Student: The target is a general stress protein FMN-binding split barrel domain-containing protein from Maritimibacter: MSELKKAKTDPTDVFWGTAEDTRFGMLGLKGKDQHLQPMTHFVDRDTNSLWFMTSRDTDLAKAAGEGWQTKMSGDGTEAWFILVSKGQDVQICCKGRLHYSDEMEKHKELWNPVAGAWFDGPEDPKLAVYRLELEEAAIWASTDSSFVFAWEIAKAHAKDEDPDVGTHTVINF

The starting nanobody, numbered sequentially along its chain, is: EVQLVESGGGVVQPGGSLRLSCVASRIDYVLWRMAWYRQTPGNQRDWLATIANTGRASYADSVKGRFTVSRDNAKNTVYLQMNSLRPEDTALYYCRDRLWGYWGQGTLVTVSS

Backbone model:
């Protein structure tokens, strides 16, 4: 069974499953003249959120500009996050509002040994924690089998129809 | 190298319950954020649930209300309580370490009369 069939019937589970199964994606702020950055995400399905731990002096902080901490602590700022599944059969572009976090209890929950290679602890002044409050995601899914792909192409040709090899779905959170 | 070890699988009738356990092969490897997956024949692994080190959990819609993930940090063990089991829950069940991505070998659950 491919993610293609699942994306047609349960696209929300495809989103969360892909987010849980991947280690990082590309994060960027809307309207900023900067490349999207690779960011390791942590899934928080109960609050429809993705969390990020990164350096306070990243390109993300520079792109946000003067006053960004105040704006991102309040209503947040529009951001995009892009995921590609390990099998490359699912691509996701989600958008939402990116908030700067000062919630130390959450920072301690996110803390882990890998972060210890870069930061001295969840209270390290170099550490910045962000929450992406998800609003919308576009999901593209395709077959991950070259045999199924070839069979659907041949079947579509024989029936003079479009091949059943991919789908595009938009979900809201 | 760390190996995750699942246990508690078996054969159960529809409507029954099972509790799965997941531990690390090395006593010095502290489990952090952990997830449960299952795999049915001919299909990819499906995400079922994730539990944070604090016990905060989330679930796939297909199992919400029937499955509960929990942990006992004193025992360094994560559990999956499966209730109201159905024939479609028949699968190989895996735990996965979310920090380094280690997988277990899986434990088989069969739901049949």
């Amino acid at each position: 069974m491919s993610e293609l069939k699942k994306a047609k019937t349960d696209p929300t589970d495809v989103f969360w499953g892909t987010a849980e199964d991947t280690r990082f994606g590309m994060l960027g702020l809307k309207g900023k003249d900067q490349h999207l950055q690779p960011m390791t995400h942590f899934v928080d399905r109960d609050t429809n959120s993705l969390w990020f731990m990164t350096s306070r002096d990243t390109d993300l902080a520079k792109a946000a500009g003067e006053g960004w901490q105040t704006k991102m602590s309040g209503d947040g700022t529009e951001a995009w996050f892009i995921l590609v599944s390990k099998g490359q059969d699912v691509q996701i572009c989600c958008k939402g509002r990116l908030h700067y976090s000062d919630e130390m209890e959450k920072h301690k929950e996110l803390w882990n040994p890998v972060a210890g290679a870069w930061f001295d602890g969840p209270e390290d002044p170099k550490l910045a924690v962000y929450r992406l409050e998800l609003e919308e995601a576009a999901i593209w899914a395709s077959t991950d089998s070259s045999f199924v792909f070839a069979w659907e192409i041949a079947k579509a040709h024989a029936k003079d129809e479009d091949p059943d090899v991919g789908t595009h779905t938009v979900i809201n959170f | 190298e760390v190996q995750l070890v699942e246990s508690g699988g078996g054969v159960v009738q529809p409507g029954g319950s099972l509790r799965l356990s997941c531990v690390a092969s090395r006593i010095d490897y502290v489990l952090w954020r952990m997830a449960w997956y299952r795999q049915t024949p001919g299909n990819q692994r499906d995400w079922l649930a994730t539990i944070a080190n604090t016990g905060r959990a989330s679930y796939a819609d297909s199992v919400k209300g029937r499955f509960t993930v929990s942990r006992d940090n004193a025992k360094n063990t994560v559990y999956l309580q499966m209730n109201s089991l159905r024939p479609e829950d028949t699968a190989l069940y895996y735990c996965r370490d979310r920090l380094w991505g280690y997988w277990g070998q899986g434990t088989l659950v069969t739901v049949s009369s």

Tutor: Every structure and binding outcome here comes from prediction, and none from measurement.

Student: What does S58N do? The binder's Ser58, in CDR2, rests against the target's Arg45.

Tutor: It scores above the start and becomes the parent. Asn58 hydrogen-bonds to the target's Glu20 and the backbone of Val43 and Arg45, and touches Asp44. Its amide can both donate and accept hydrogen bonds, which probably suits this polar site.

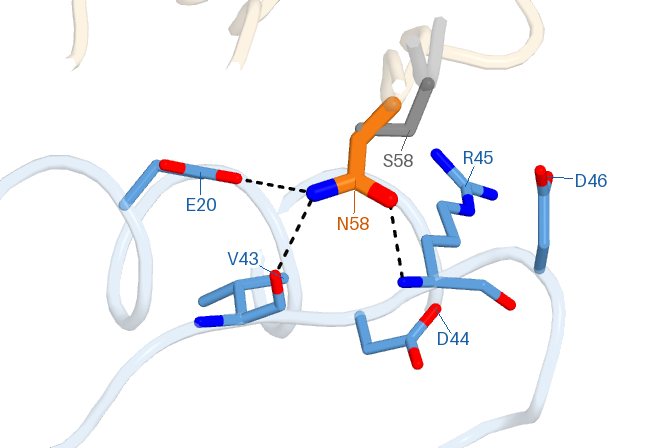
S58N beside Glu20, Val43, Asp44 and Arg45, with the old side chain gray, the new one orange and target residues blue. In every panel, a dashed line is a polar contact in that particular model; the text goes by what most predictions agree on, which may be fewer bonds.

Student: And R56K with N58D? In the parent, Arg56 forms a salt bridge with the target's Glu109, and Asn58 has those hydrogen bonds.

Tutor: The predicted effect is negative, so the parent stays. Lys56 pairs with the target's Asp44 and Asp46 instead, while Asp58 loses the Glu20 bond and sits near those same aspartates. Repulsion is plausible, though the edits aren't separated.

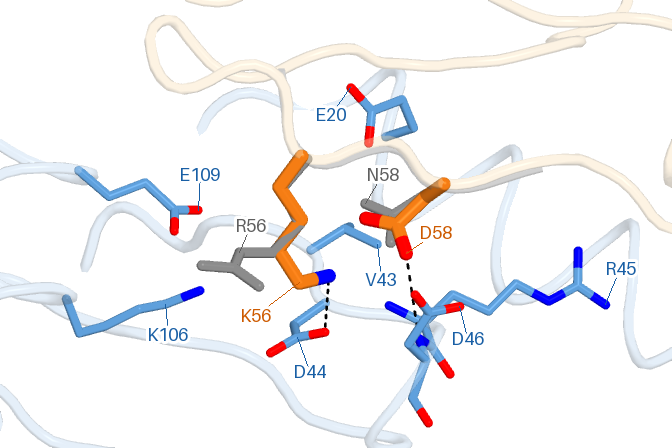
R56K and N58D with the target's Glu20, Asp44, Asp46 and Glu109.

Student: What about L99F in CDR3? Leu99 lies against the target's Asn112, Pro113 and Val114.

Tutor: This is expected to be a weaker binder. Phe99 touches the same residues, and the binder's Thr54 loses its hydrogen bond to the target's Glu109. The ring may fit less comfortably than leucine.

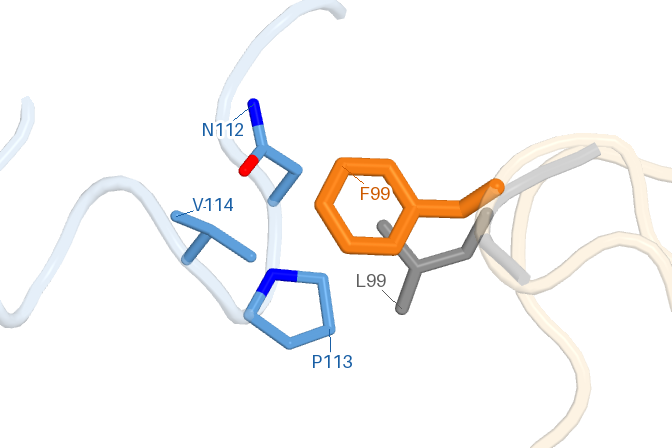
L99F beside the target's Asn112, Pro113 and Val114.

Student: How does L99Y fare, replacing that same leucine?

Tutor: It scores below the parent, and the model cannot place the binder reliably. Both aromatic edits suggest that this patch disfavors large rings, so Leu99 stays.

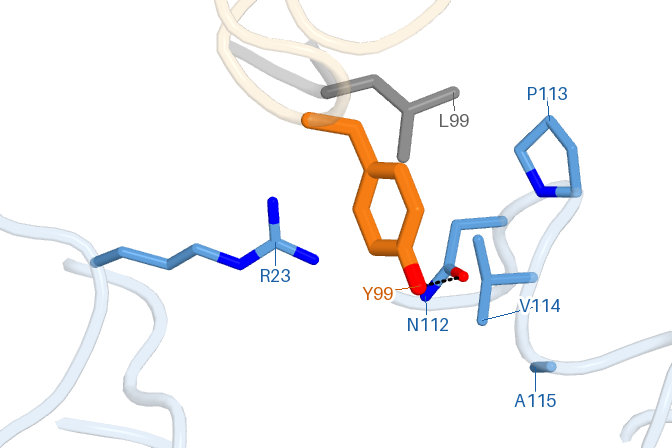
L99Y with the target's Arg23, Asn112, Pro113 and Val114.

Student: Next door, Trp100 leans on the target's Val114. What comes of W100I?

Tutor: The predicted effect is positive, and the edit is kept. Ile100 gives up Val114, but its backbone hydrogen-bonds to the target's Arg23. Elsewhere, the binder's Arg33 gains contact with the target's Phe42. A smaller side chain may let CDR3 settle differently.

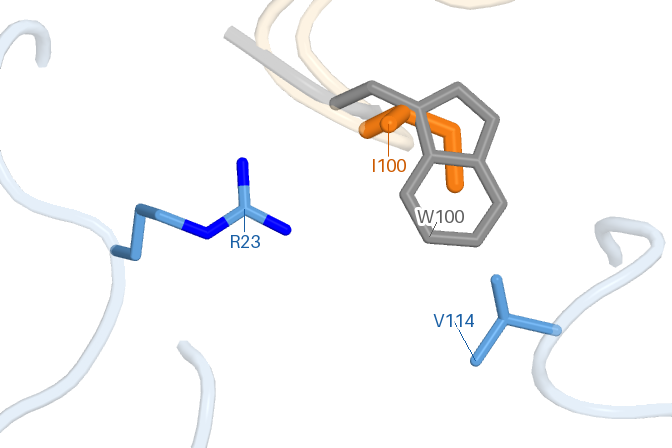
W100I with the target's Arg23 and Val114.

Student: What about N58Q, lengthening the amide that links the target's Glu20 to its Val43 and Arg45 backbone?

Tutor: A weaker binder is expected, so Asn58 remains. Gln58 keeps the backbone bonds but loses Glu20, and the binder's Tyr37 loses its bond to the target's Asp21. The extra carbon probably spoils the spacing.

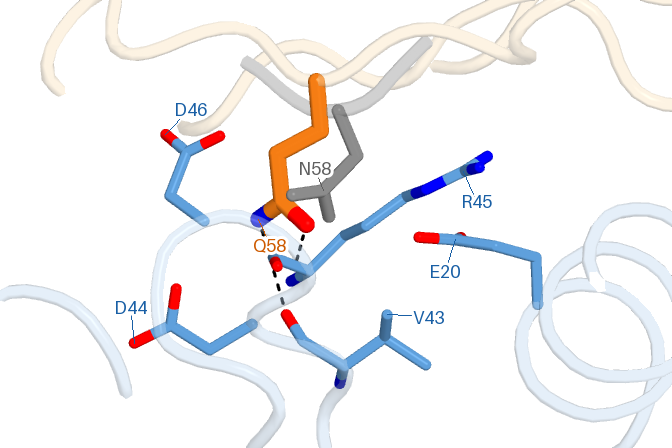
N58Q among the target's Glu20, Val43, Asp44 and Arg45.

Student: Now R33M with T54H? Arg33, in CDR1, contacts the target's Phe42 and Val43 backbone, while Thr54, in CDR2, hydrogen-bonds to its Glu109.

Tutor: The pair scores far below the parent and is dropped. No dependable pose emerges. Methionine cannot donate arginine's hydrogen bond, and histidine is bulkier than threonine, so either could be responsible.

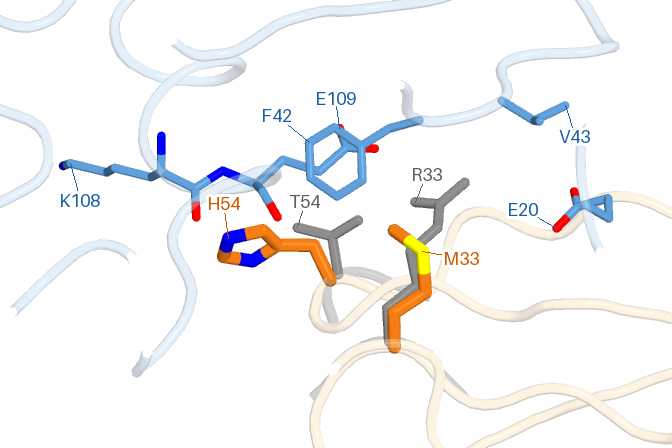
R33M and T54H with the target's Phe42, Val43 and Glu109.

Student: And W32V with L99M? Trp32, in CDR1, covers the target's Phe42 and Leu110 through Asn112, and hydrogen-bonds to the Trp111 backbone. Leu99 meets Asn112 through Val114, and its backbone bonds to Arg23.

Tutor: The predicted effect is strongly negative, so neither is kept. The binder's placement is uncertain. Valine's side chain cannot bond to Trp111, which may matter, but methionine could also contribute.

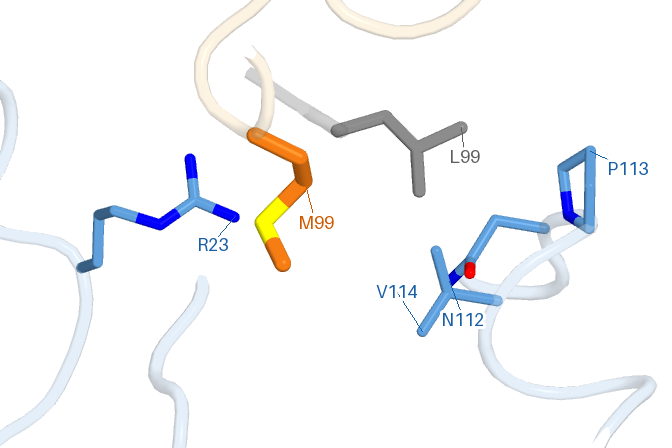
L99M laid onto the parent's pose, near the target's Arg23, Asn112, Pro113 and Val114.

Student: What happens with R98K and G101D in CDR3? Arg98 hydrogen-bonds to the target's backbone at Thr22 and His41, and Gly101 only grazes its Arg23.

Tutor: This is expected to be a stronger binder, and it becomes the parent. Lys98 forms a salt bridge with the target's Glu20 and bonds to its backbone. Asp101 lies along the target's Arg23 and pairs with Lys86. Each finds an opposite charge, so either or both may help.

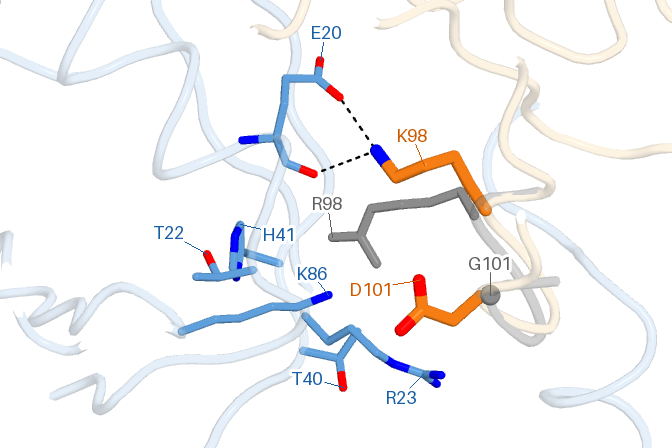
R98K and G101D with the target's Glu20, Thr22, Arg23, His41 and Lys86.

Student: What of Y59W? Tyr59, in CDR2, bonds to the target's Arg45 through its own backbone.

Tutor: It scores about level with the parent, which stays. Trp59 keeps that bond, presumably because it doesn't depend on the side chain.

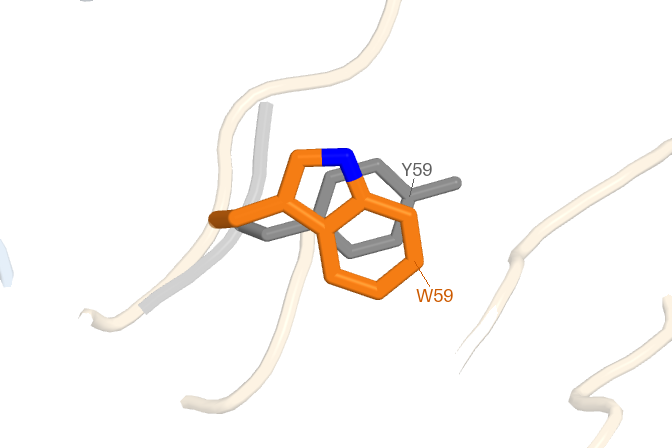
Y59W, with no target residue near enough to draw.

Student: How about W32N with L99V? Trp32 touches the target's Phe42, Leu110 and Asn112 and bonds to the backbone of Glu109 and Trp111. Leu99 still meets Asn112 through Val114.

Tutor: The pair scores above the parent, and both edits carry forward. Asn32 keeps the Trp111 bond and Asn112 contact. Val99 touches Asn112 and Val114, and its backbone bonds to Arg23. The binder's Asn53 also reaches the target's Lys108 backbone and Glu109. Hydrogen bonding may matter more than bulk at 32, and compactness may suit 99, but neither edit is isolated.

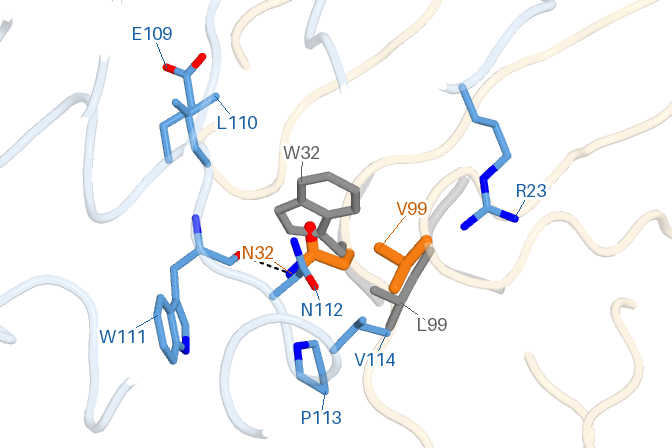
W32N and L99V with the target's Arg23, Trp111, Asn112 and Val114.

Student: And N58S with K98Q? Asn58 bridges the target's Glu20 and its Val43 and Arg45 backbone, and Lys98 pairs with Glu20.

Tutor: A much weaker binder is expected, and the parent stands. Both new residues hydrogen-bond to Glu20, but Ser58 misses the backbone and neutral Gln98 makes no salt bridge. The first round suggests that serine accounts for some of the loss; glutamine's share is unknown.

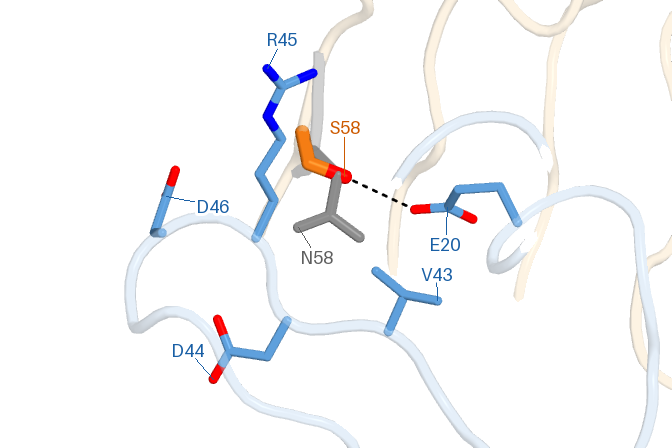
N58S beside the target's Glu20, Val43, Asp44 and Arg45.

Student: What does T54K do? Thr54 sits against the target's Glu109 and hydrogen-bonds to it.

Tutor: It scores far below the parent, with no trustworthy pose, so Thr54 stays. Although lysine complements glutamate, it may be too long here, or be repelled by the target's Lys108. Crowding would also fit the earlier histidine variant.

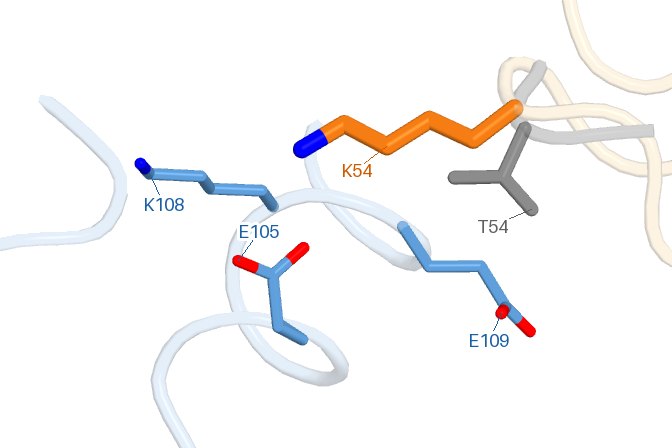
T54K laid onto the parent's pose, near the target's Glu105, Lys108 and Glu109.

Student: And Y59R, where the binder's backbone bonds to the target's Arg45?

Tutor: The predicted effect is about neutral, and Tyr59 is retained. Arg59 preserves the bond, as tryptophan does, suggesting that this side chain contributes little.

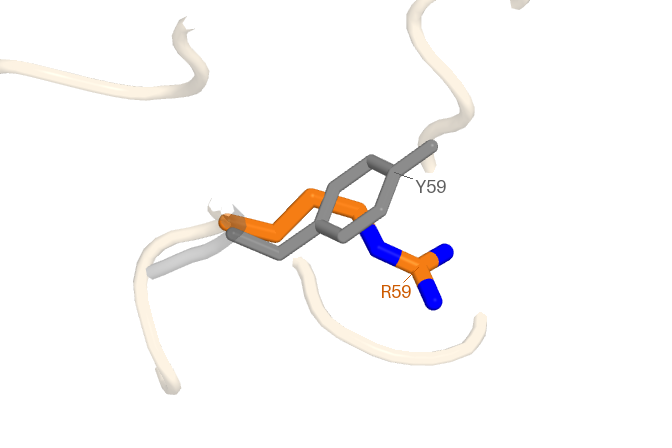
Y59R, with no target residue within drawing range.

Student: What do R56K and N58D do on this parent? Arg56 still pairs with the target's Glu109, and Asn58 still links Glu20 with the Val43 and Arg45 backbone.

Tutor: The predicted effect is strongly negative, and the parent stays. The binder shifts, neither new residue holds a stable contact, and its Trp47 leaves the target's Trp16. An acid may be unwelcome beside Glu20 and Asp44, though Lys56 could share the blame.

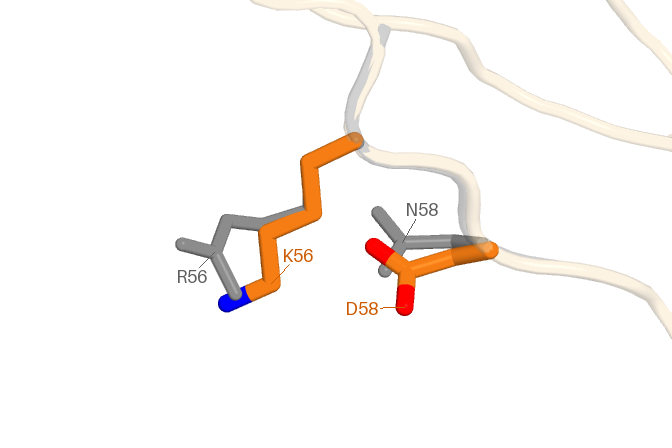
R56K and N58D, with the parent laid onto the new pose and no target residue near enough to draw.

Student: Which design comes out best overall?

Tutor: The one carrying W32N, S58N, R98K, L99V, W100I and G101D. It has a confidently predicted interface and is expected to be a much stronger binder than the start: EVQLVESGGGVVQPGGSLRLSCVASRIDYVLNRMAWYRQTPGNQRDWLATIANTGRANYADSVKGRFTVSRDNAKNTVYLQMNSLRPEDTALYYCRDKVIDYWGQGTLVTVSS

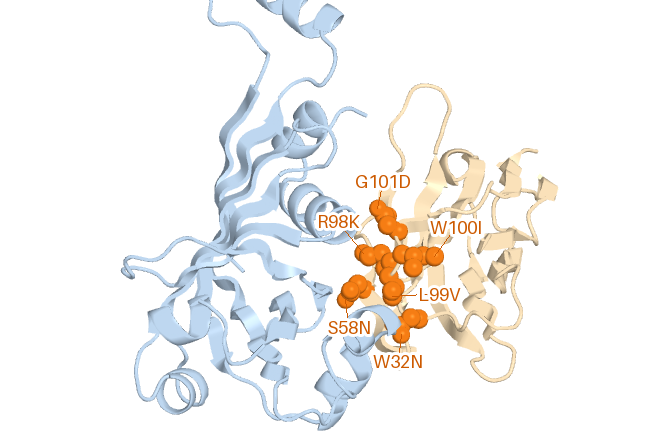
The final complex, with the target pale blue, the binder pale orange and side chains changed from the start as orange spheres.

Student: So what does this target want from a binder?

Tutor: The predictions favor well-spaced polar contacts around the target's Glu20. Asparagine at binder position 58 ties it to the Val43 and Arg45 backbone, with Thr50 and the positive Lys98 also engaging Glu20. The target's Glu109 is met by the binder's small Thr54 and charged Arg56, and its Arg23 and Lys86 by an acid at 101.

Near the target's Trp111 through Val114, the favored combination is a hydrogen-bond donor at 32 and a compact aliphatic residue at 99, with isoleucine preferred over tryptophan at 100. The binder's Trp47 and Arg33 lie against the target's Trp16 and Phe42, while position 59 appears tolerant.

The predictions argue against aromatic rings at 99, lysine at 54, and serine or glutamine at 58. Asp58, His54, Met33 and Val32 also look risky, though each appears only alongside another edit.